The target was a DUF2383 domain-containing protein from Methanosarcina, possibly a single domain of it: MTEDMDRIALEGQIKNIQTLIELDEEDIKGYTEDLATQNITEGPHYDETMEIIREKKIHLGELYKKLEILKDETLSSKERILRSLRVC

The starting binder was a nanobody (VHH): QVQLQESGGGLVQAGGSLRLSCAASGTTSIIRSMGWYRQAPGKQREWVAGISRSDRTFYADFVKGRFTISRDNAKNTVFLQMNSLKPEDTAVYYCNRDGYSGSSSFGPWGKGTQVTVSS

Predicted structure:
Amino acid sequence: MTEDMDRIALEGQIKNIQTLIELDEEDIKGYTEDLATQNITEGPHYDETMEIIREKKIHLGELYKKLEILKDETLSSKERILRSLRVC
Amino acid sequence: QVQLQESGGGLVQAGGSLRLSCAASGTTSIIRSMGWYRQAPGKQREWVAGISRSDRTFYADFVKGRFTISRDNAKNTVFLQMNSLKPEDTAVYYCNRDGYSGSSSFGPWGKGTQVTVSS
Repeated sequence: MTEDMDRIALEGQIKNIQTLIELDEEDIKGYTEDLATQNITEGPHYDETMEIIREKKIHLGELYKKLEILKDETLSSKERILRSLRVC
Repeated sequence: QVQLQESGGGLVQAGGSLRLSCAASGTTSIIRSMGWYRQAPGKQREWVAGISRSDRTFYADFVKGRFTISRDNAKNTVFLQMNSLKPEDTAVYYCNRDGYSGSSSFGPWGKGTQVTVSS
């Protein structure tokens, strides 16, 4: 029973992380396209947009690390969840 | 600096509905994605829903069609329509930019708005 609850929670966490990855990837693509379509290559708007992209790429990297842990078949469902919460 | 103000919480019976609002003040010129999160006592904060900069919507698995995230035409207010509420939805609800929690990169959390669902 506890292992079944842990497995269900694990599946939910994986789906949530995959959805957050999709959100970050969508935003990075959109910001990148905005700069290109508006021919913005420098200045305050460019600098702010690039900082947002940088922040989202860092967060995306953290999400991929979490996903890797959640999918690690050498760990129990409970240990996968617990370790993924420690990823910064 | 952007400040976020959550509102619309309250006490509701199971099966009921609430509409949460997230108003941004001190806005930048750049439209960003936004997310709703929740934290119940003794639990870690968890992501609930997100809306991209182009208004595409995303939901956590547990939502299962019960909640709808949206944004107003001016892009400075984000909403969470919560239907078919269950006691396990009881939590403080927070909004934040870019669907992120705990990192200084995405700024601090607001006070949130309490949602209490009685059975």

The site was a largely acidic helical surface. With each chain numbered sequentially, CDR1 lay against target Y31, E48 and I52, CDR2 along target T19 to D34, and CDR3 beside target E55, K56 and H59. Framework W47 covered target N16, T19 and L20. All structures and binding outcomes were a model's in silico predictions, not measurements. The starting binder was the first template, the best design so far against which a mutant was compared.

## Mutant 1: S52R, F58M, S105L

Binder S52 grazed target L23, E26 and D27, F58 rested on target T19, E22 and L23, and S105 had no stable partner. The mutant greatly underperformed in silico and could not be placed reliably, leaving the cause unresolved.

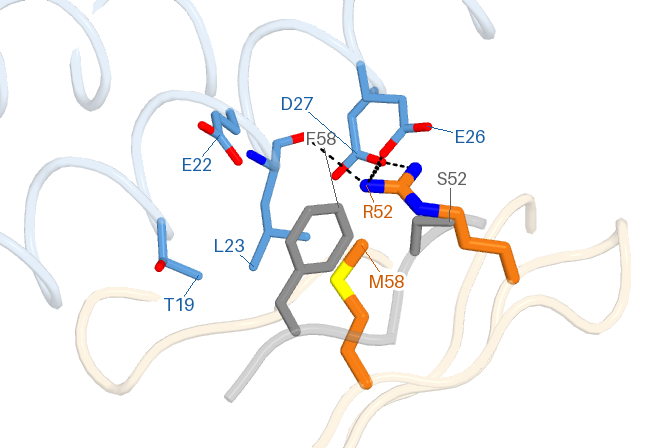
S52R and F58M are shown near target T19, E22, L23, E26 and D27, with old side chains gray, new ones orange and target residues blue. These views use one predicted model apiece and draw its polar contacts as dashes; the description keeps to bonds found in a majority of the models.

## Mutant 2: I30S

In CDR1, I30 lay against target H45, E48 and I52. Serine was predicted to impair binding. In a shifted pose it only brushed target Y31 and D34, suggesting that it was too small to hold this patch.

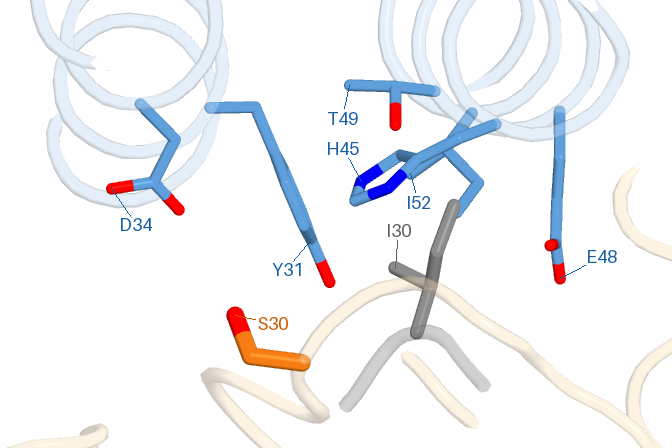
I30S is shown with target Y31, D34, H45, E48 and I52.

## Mutant 3: S33Y, R56N, D98K

Binder S33 hydrogen-bonded to target D27 and K56, and R56 formed salt bridges with target E22 and E26. Binder D98 paired with target K56 amid acidic neighbors. Predicted affinity fell sharply, and no reliable pose emerged. Lost salt bridges or crowding at position 33 may have contributed.

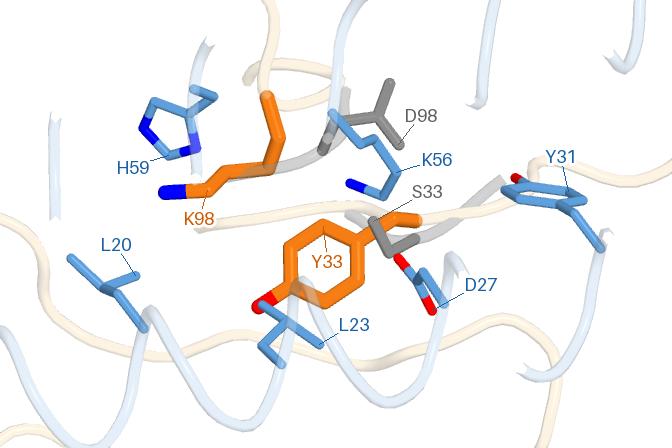
D98K and S33Y are overlaid on the template's pose near target D27, Y31 and K56.

## Mutant 4: R53W, S105V, F106L

Binder R53 lay along target D27, G30 and Y31 and paired with D34. In CDR3, F106 touched target E55 and H59, while S105 was free. The combination was computed to be unfavorable. Its pose was uncertain, so loss of the arginine's salt bridge remained only a plausible cause.

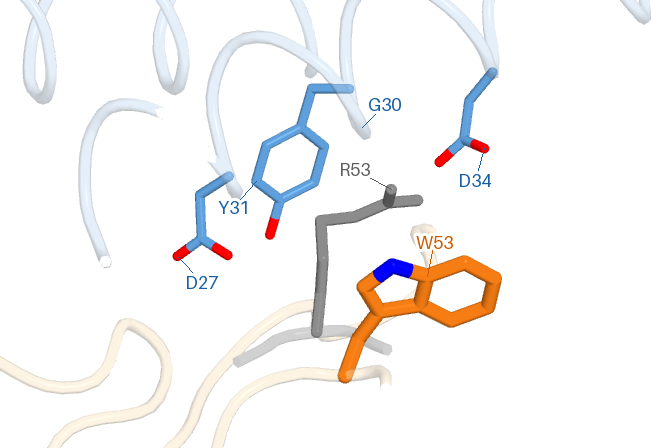
R53W is shown with target D27, G30, Y31 and D34.

## Mutant 5: F58H

The ring of binder F58 covered target T19, E22 and L23. Histidine was predicted to be neutral and was not retained. It still touched target T19 and L23, implying that the contact with E22 mattered little.

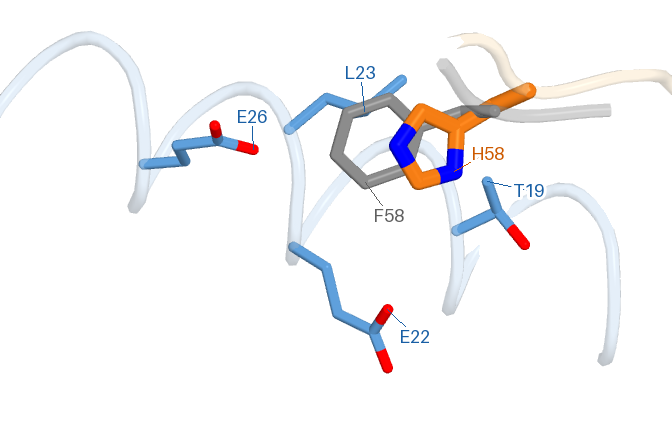
F58H is shown with target T19, E22, L23 and E26.

## Mutant 6: F58V

The same phenylalanine, over target T19, E22 and L23, became valine. Predicted affinity rose, and this mutant became the template. V58 touched only target L23, but the nanobody shifted, bringing its V2 against target E48 and its S29 into hydrogen bonding with target Q38. A compact hydrophobic group may have allowed a seating that the rings did not.

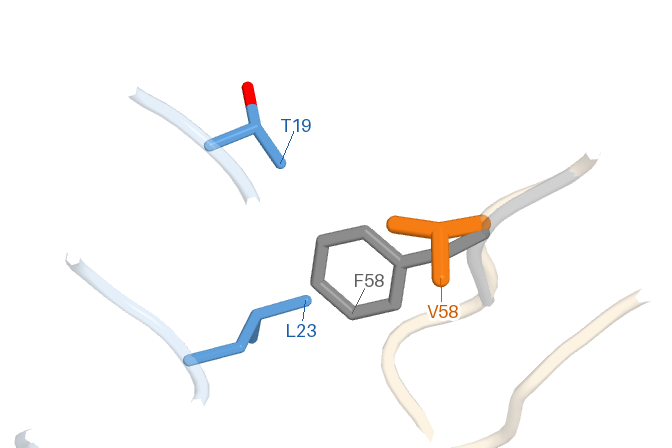
F58V is shown near target T19 and L23, with the old binder overlaid on the new pose.

## Mutant 7: G26R, S33R, S101D

Binder S33 now hydrogen-bonded to target D27 and Y31, S101 skimmed target H59, and G26 had no partner. The changes were predicted to be strongly deleterious, with no dependable pose. As in mutant 3, position 33 may have lacked room for a large residue, though neither mutant isolated it.

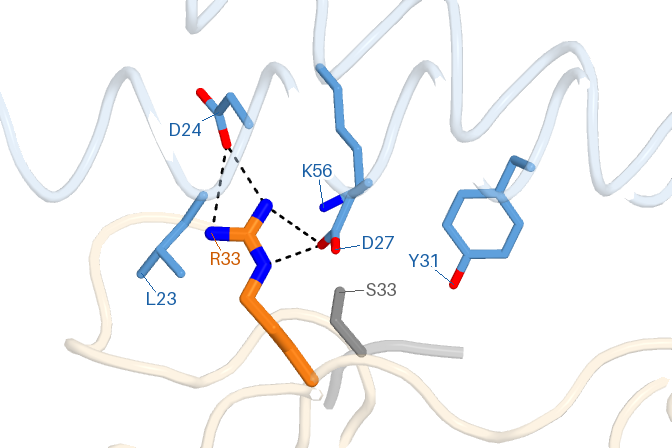
S33R is shown with target L23, D24, D27, Y31 and K56.

## Mutant 8: R32Y, D98E, F106L

Binder R32 lay on target Y31 and I52 and bonded to E48 and T49. In CDR3, D98 paired with target K56 and F106 touched target E55. The mutant outperformed the template in silico and replaced it. Y32 preserved the packing, and L106 spread over target E51, I52 and E55. That broader fit may have offset the lost salt bridges and the approach of E98 to like-charged target E55.

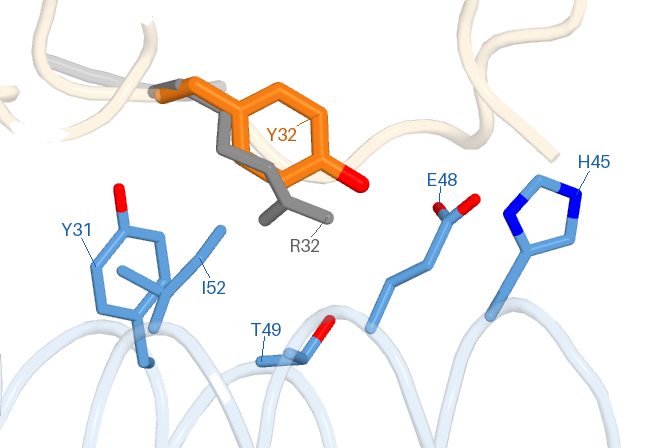
R32Y is shown with target Y31, E48, T49 and I52.

## Mutant 9: T28I, R53K, L106Y

Binder T28 touched target H45, R53 spanned target D27 to D34, and L106 covered target E51, I52 and E55. Together the changes were predicted to impair binding. I28 kept its contact, but K53 disengaged and Y106 reached only target E55. Positive charge alone apparently could not reproduce arginine's contacts, although the loss at 106 may also have counted.

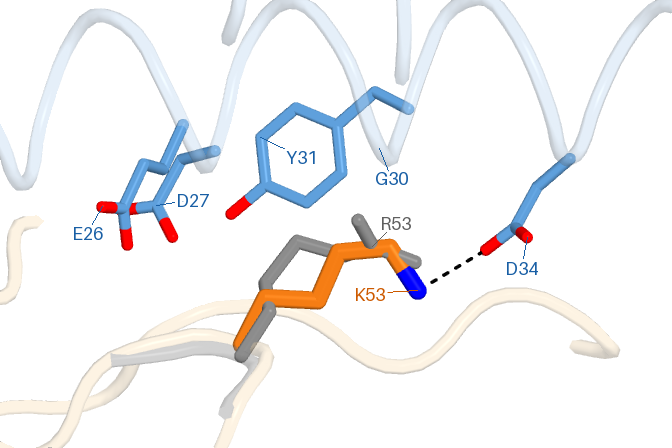
R53K is shown with target D27, G30, Y31 and D34.

## Mutant 10: L106F

Binder L106, against target E51, I52 and E55, reverted to phenylalanine. Predicted affinity fell. The ring kept target I52 and E55 but missed E51. This isolated one change from mutant 8 and suggested that branched leucine fitted the helix better than a flat ring.

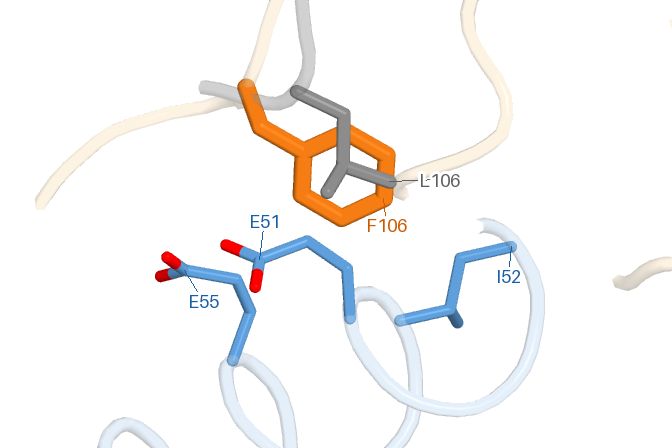
L106F is shown with target E51, I52 and E55.

## Mutant 11: I30T, E98Y, S104E

Binder I30 rested on target Y31 and I40, E98 sat near target E55, and S104 was unengaged. The mutant underperformed in silico. T30 hydrogen-bonded to target H45 and Y98 met target I52 and E55, but binder R56 lost its salt bridge to target E26. The new contacts perhaps failed to repay this and the packing lost at 30.

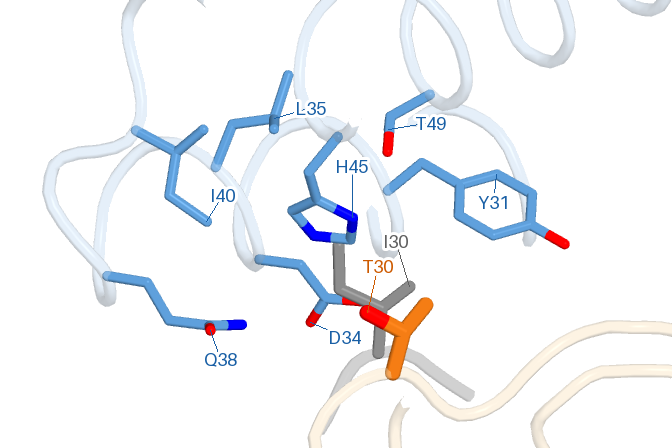
I30T is shown with target Y31, I40 and H45.

## Mutant 12: D55G

In CDR2, D55 made no lasting contact with the target. Glycine was computed to be unfavorable. It made none either, while the binder's N-terminus left target E48 and its T28 left target H45. Local contacts did not explain the result; added loop flexibility was one possibility.

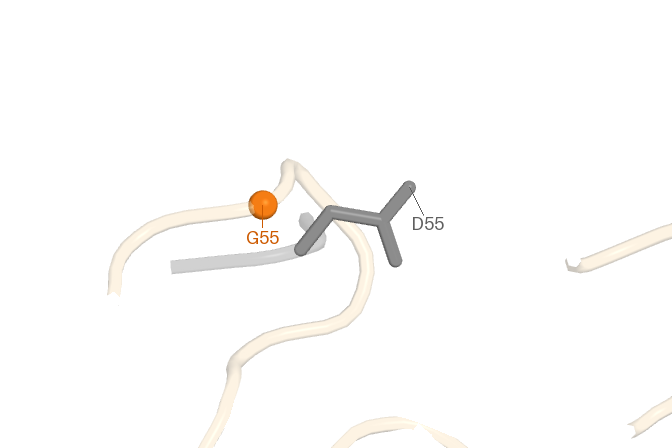
D55G is shown with no target residue near enough to draw.

## Mutant 13: T28S, S29G, R97T

Binder T28 touched target H45, S29 grazed target Q38, and R97 in CDR3 paired with target E48 while leaning on I52. The set was predicted to be deleterious. S28 scarcely reached target H45, and G29 and T97 had no stable partners. Removing a positive charge from this acidic patch was a likely, unisolated contributor.

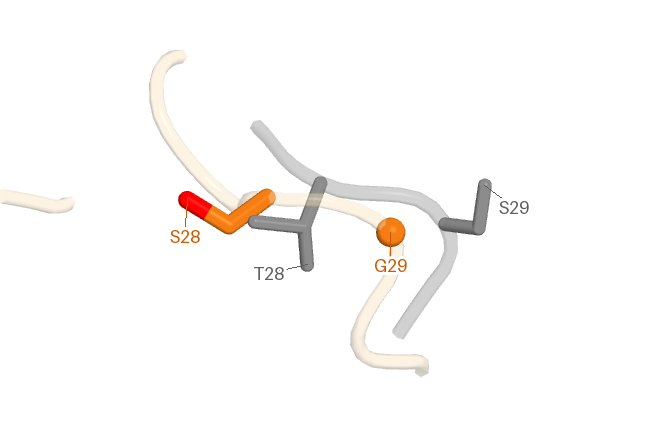
T28S and S29G are shown with the old binder overlaid on the new pose and no target residue in range.

## Mutant 14: T28I, I30R, G107N

Binder T28 met target H45, I30 lay on target Y31 and I40, and G107 in CDR3 was free. The changes were predicted to improve binding, and all entered the template. In a shifted pose, R30 lay across target Y31 and I52, hydrogen-bonded to H45 and T49, and formed a salt bridge with E48. Its long stem and charged tip seemed suited to this mixed patch. Neither I28 nor N107 held a contact, but indirect contributions could not be excluded.

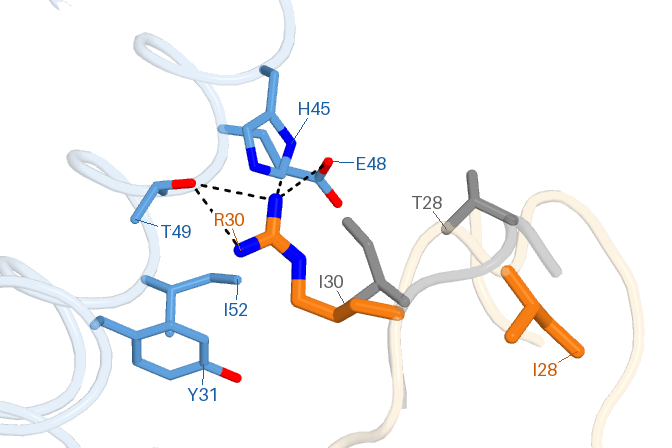
I30R and T28I are shown with target Y31, H45, E48, T49 and I52, the old binder overlaid on the new pose.

## Mutant 15: G99S

In CDR3, G99 lightly touched target D24, E55, K56 and H59. With serine, predicted affinity fell steeply. S99 only brushed target H59, the pose moved, and binder R30 lost its bonds to target E48 and T49. Even a small side chain apparently disturbed the loop's fit.

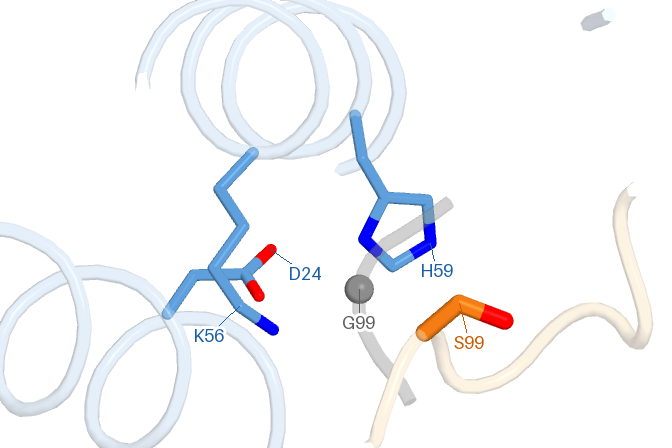
G99S is shown with target D24, K56 and H59.

## Mutant 16: G99R

The same glycine, close to acidic target D24 and E55, became arginine. This was computed to be highly unfavorable. R99 found no stable partner, the pose shifted, and binder R30 again lost its salt bridge. Both substitutions pointed to a need for glycine's small size or backbone freedom.

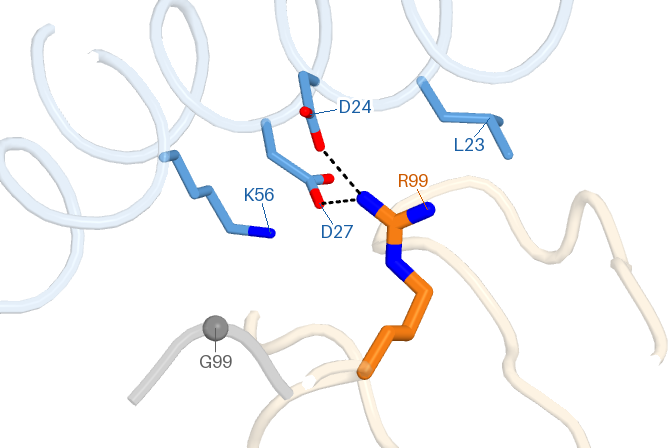
G99R is shown near target L23, D24, D27 and K56, with the old binder overlaid on the new pose.

## What the predictions favored

Mutant 14 was the best design, far outperforming the start in silico. It carried T28I, I30R, R32Y, F58V, D98E, F106L and G107N: QVQLQESGGGLVQAGGSLRLSCAASGTISRIYSMGWYRQAPGKQREWVAGISRSDRTVYADFVKGRFTISRDNAKNTVFLQMNSLKPEDTAVYYCNREGYSGSSSLNPWGKGTQVTVSS

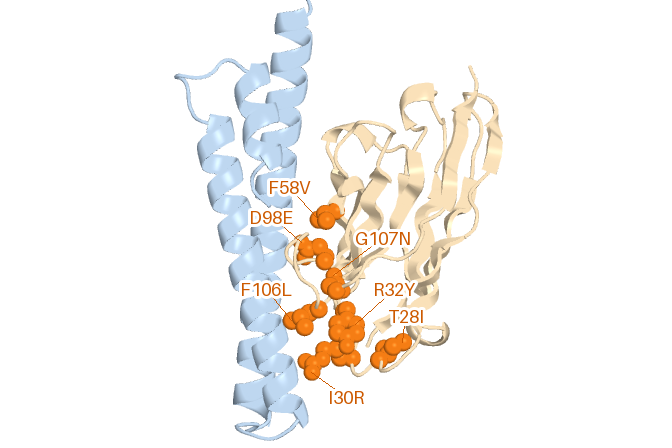
The final complex is shown with the target pale blue, the binder pale orange and the changed side chains as orange spheres.

The predictions favored arginines that combined packing with charge pairing. In the confidently modelled final interface, binder R30 engaged target Y31, E48 and I52, and R53 lay over target G30 and Y31 while bridging D27 and D34. Binder R56 and E98 paired with target E26 and K56, respectively, and binder S29 and Y32 hydrogen-bonded to target E48. Framework W47 kept its hydrophobic contact, while valine at 58 and leucine at 106 were each preferred to phenylalanine.

The predictions also favored keeping binder G99 and D55 and, less certainly, a small hydrogen-bonding residue at 33. They argued against short polar residues at 30 and aromatic rings at 106. Replacing binder R53, R56 or R97 also looked costly, though only in mutants with several changes.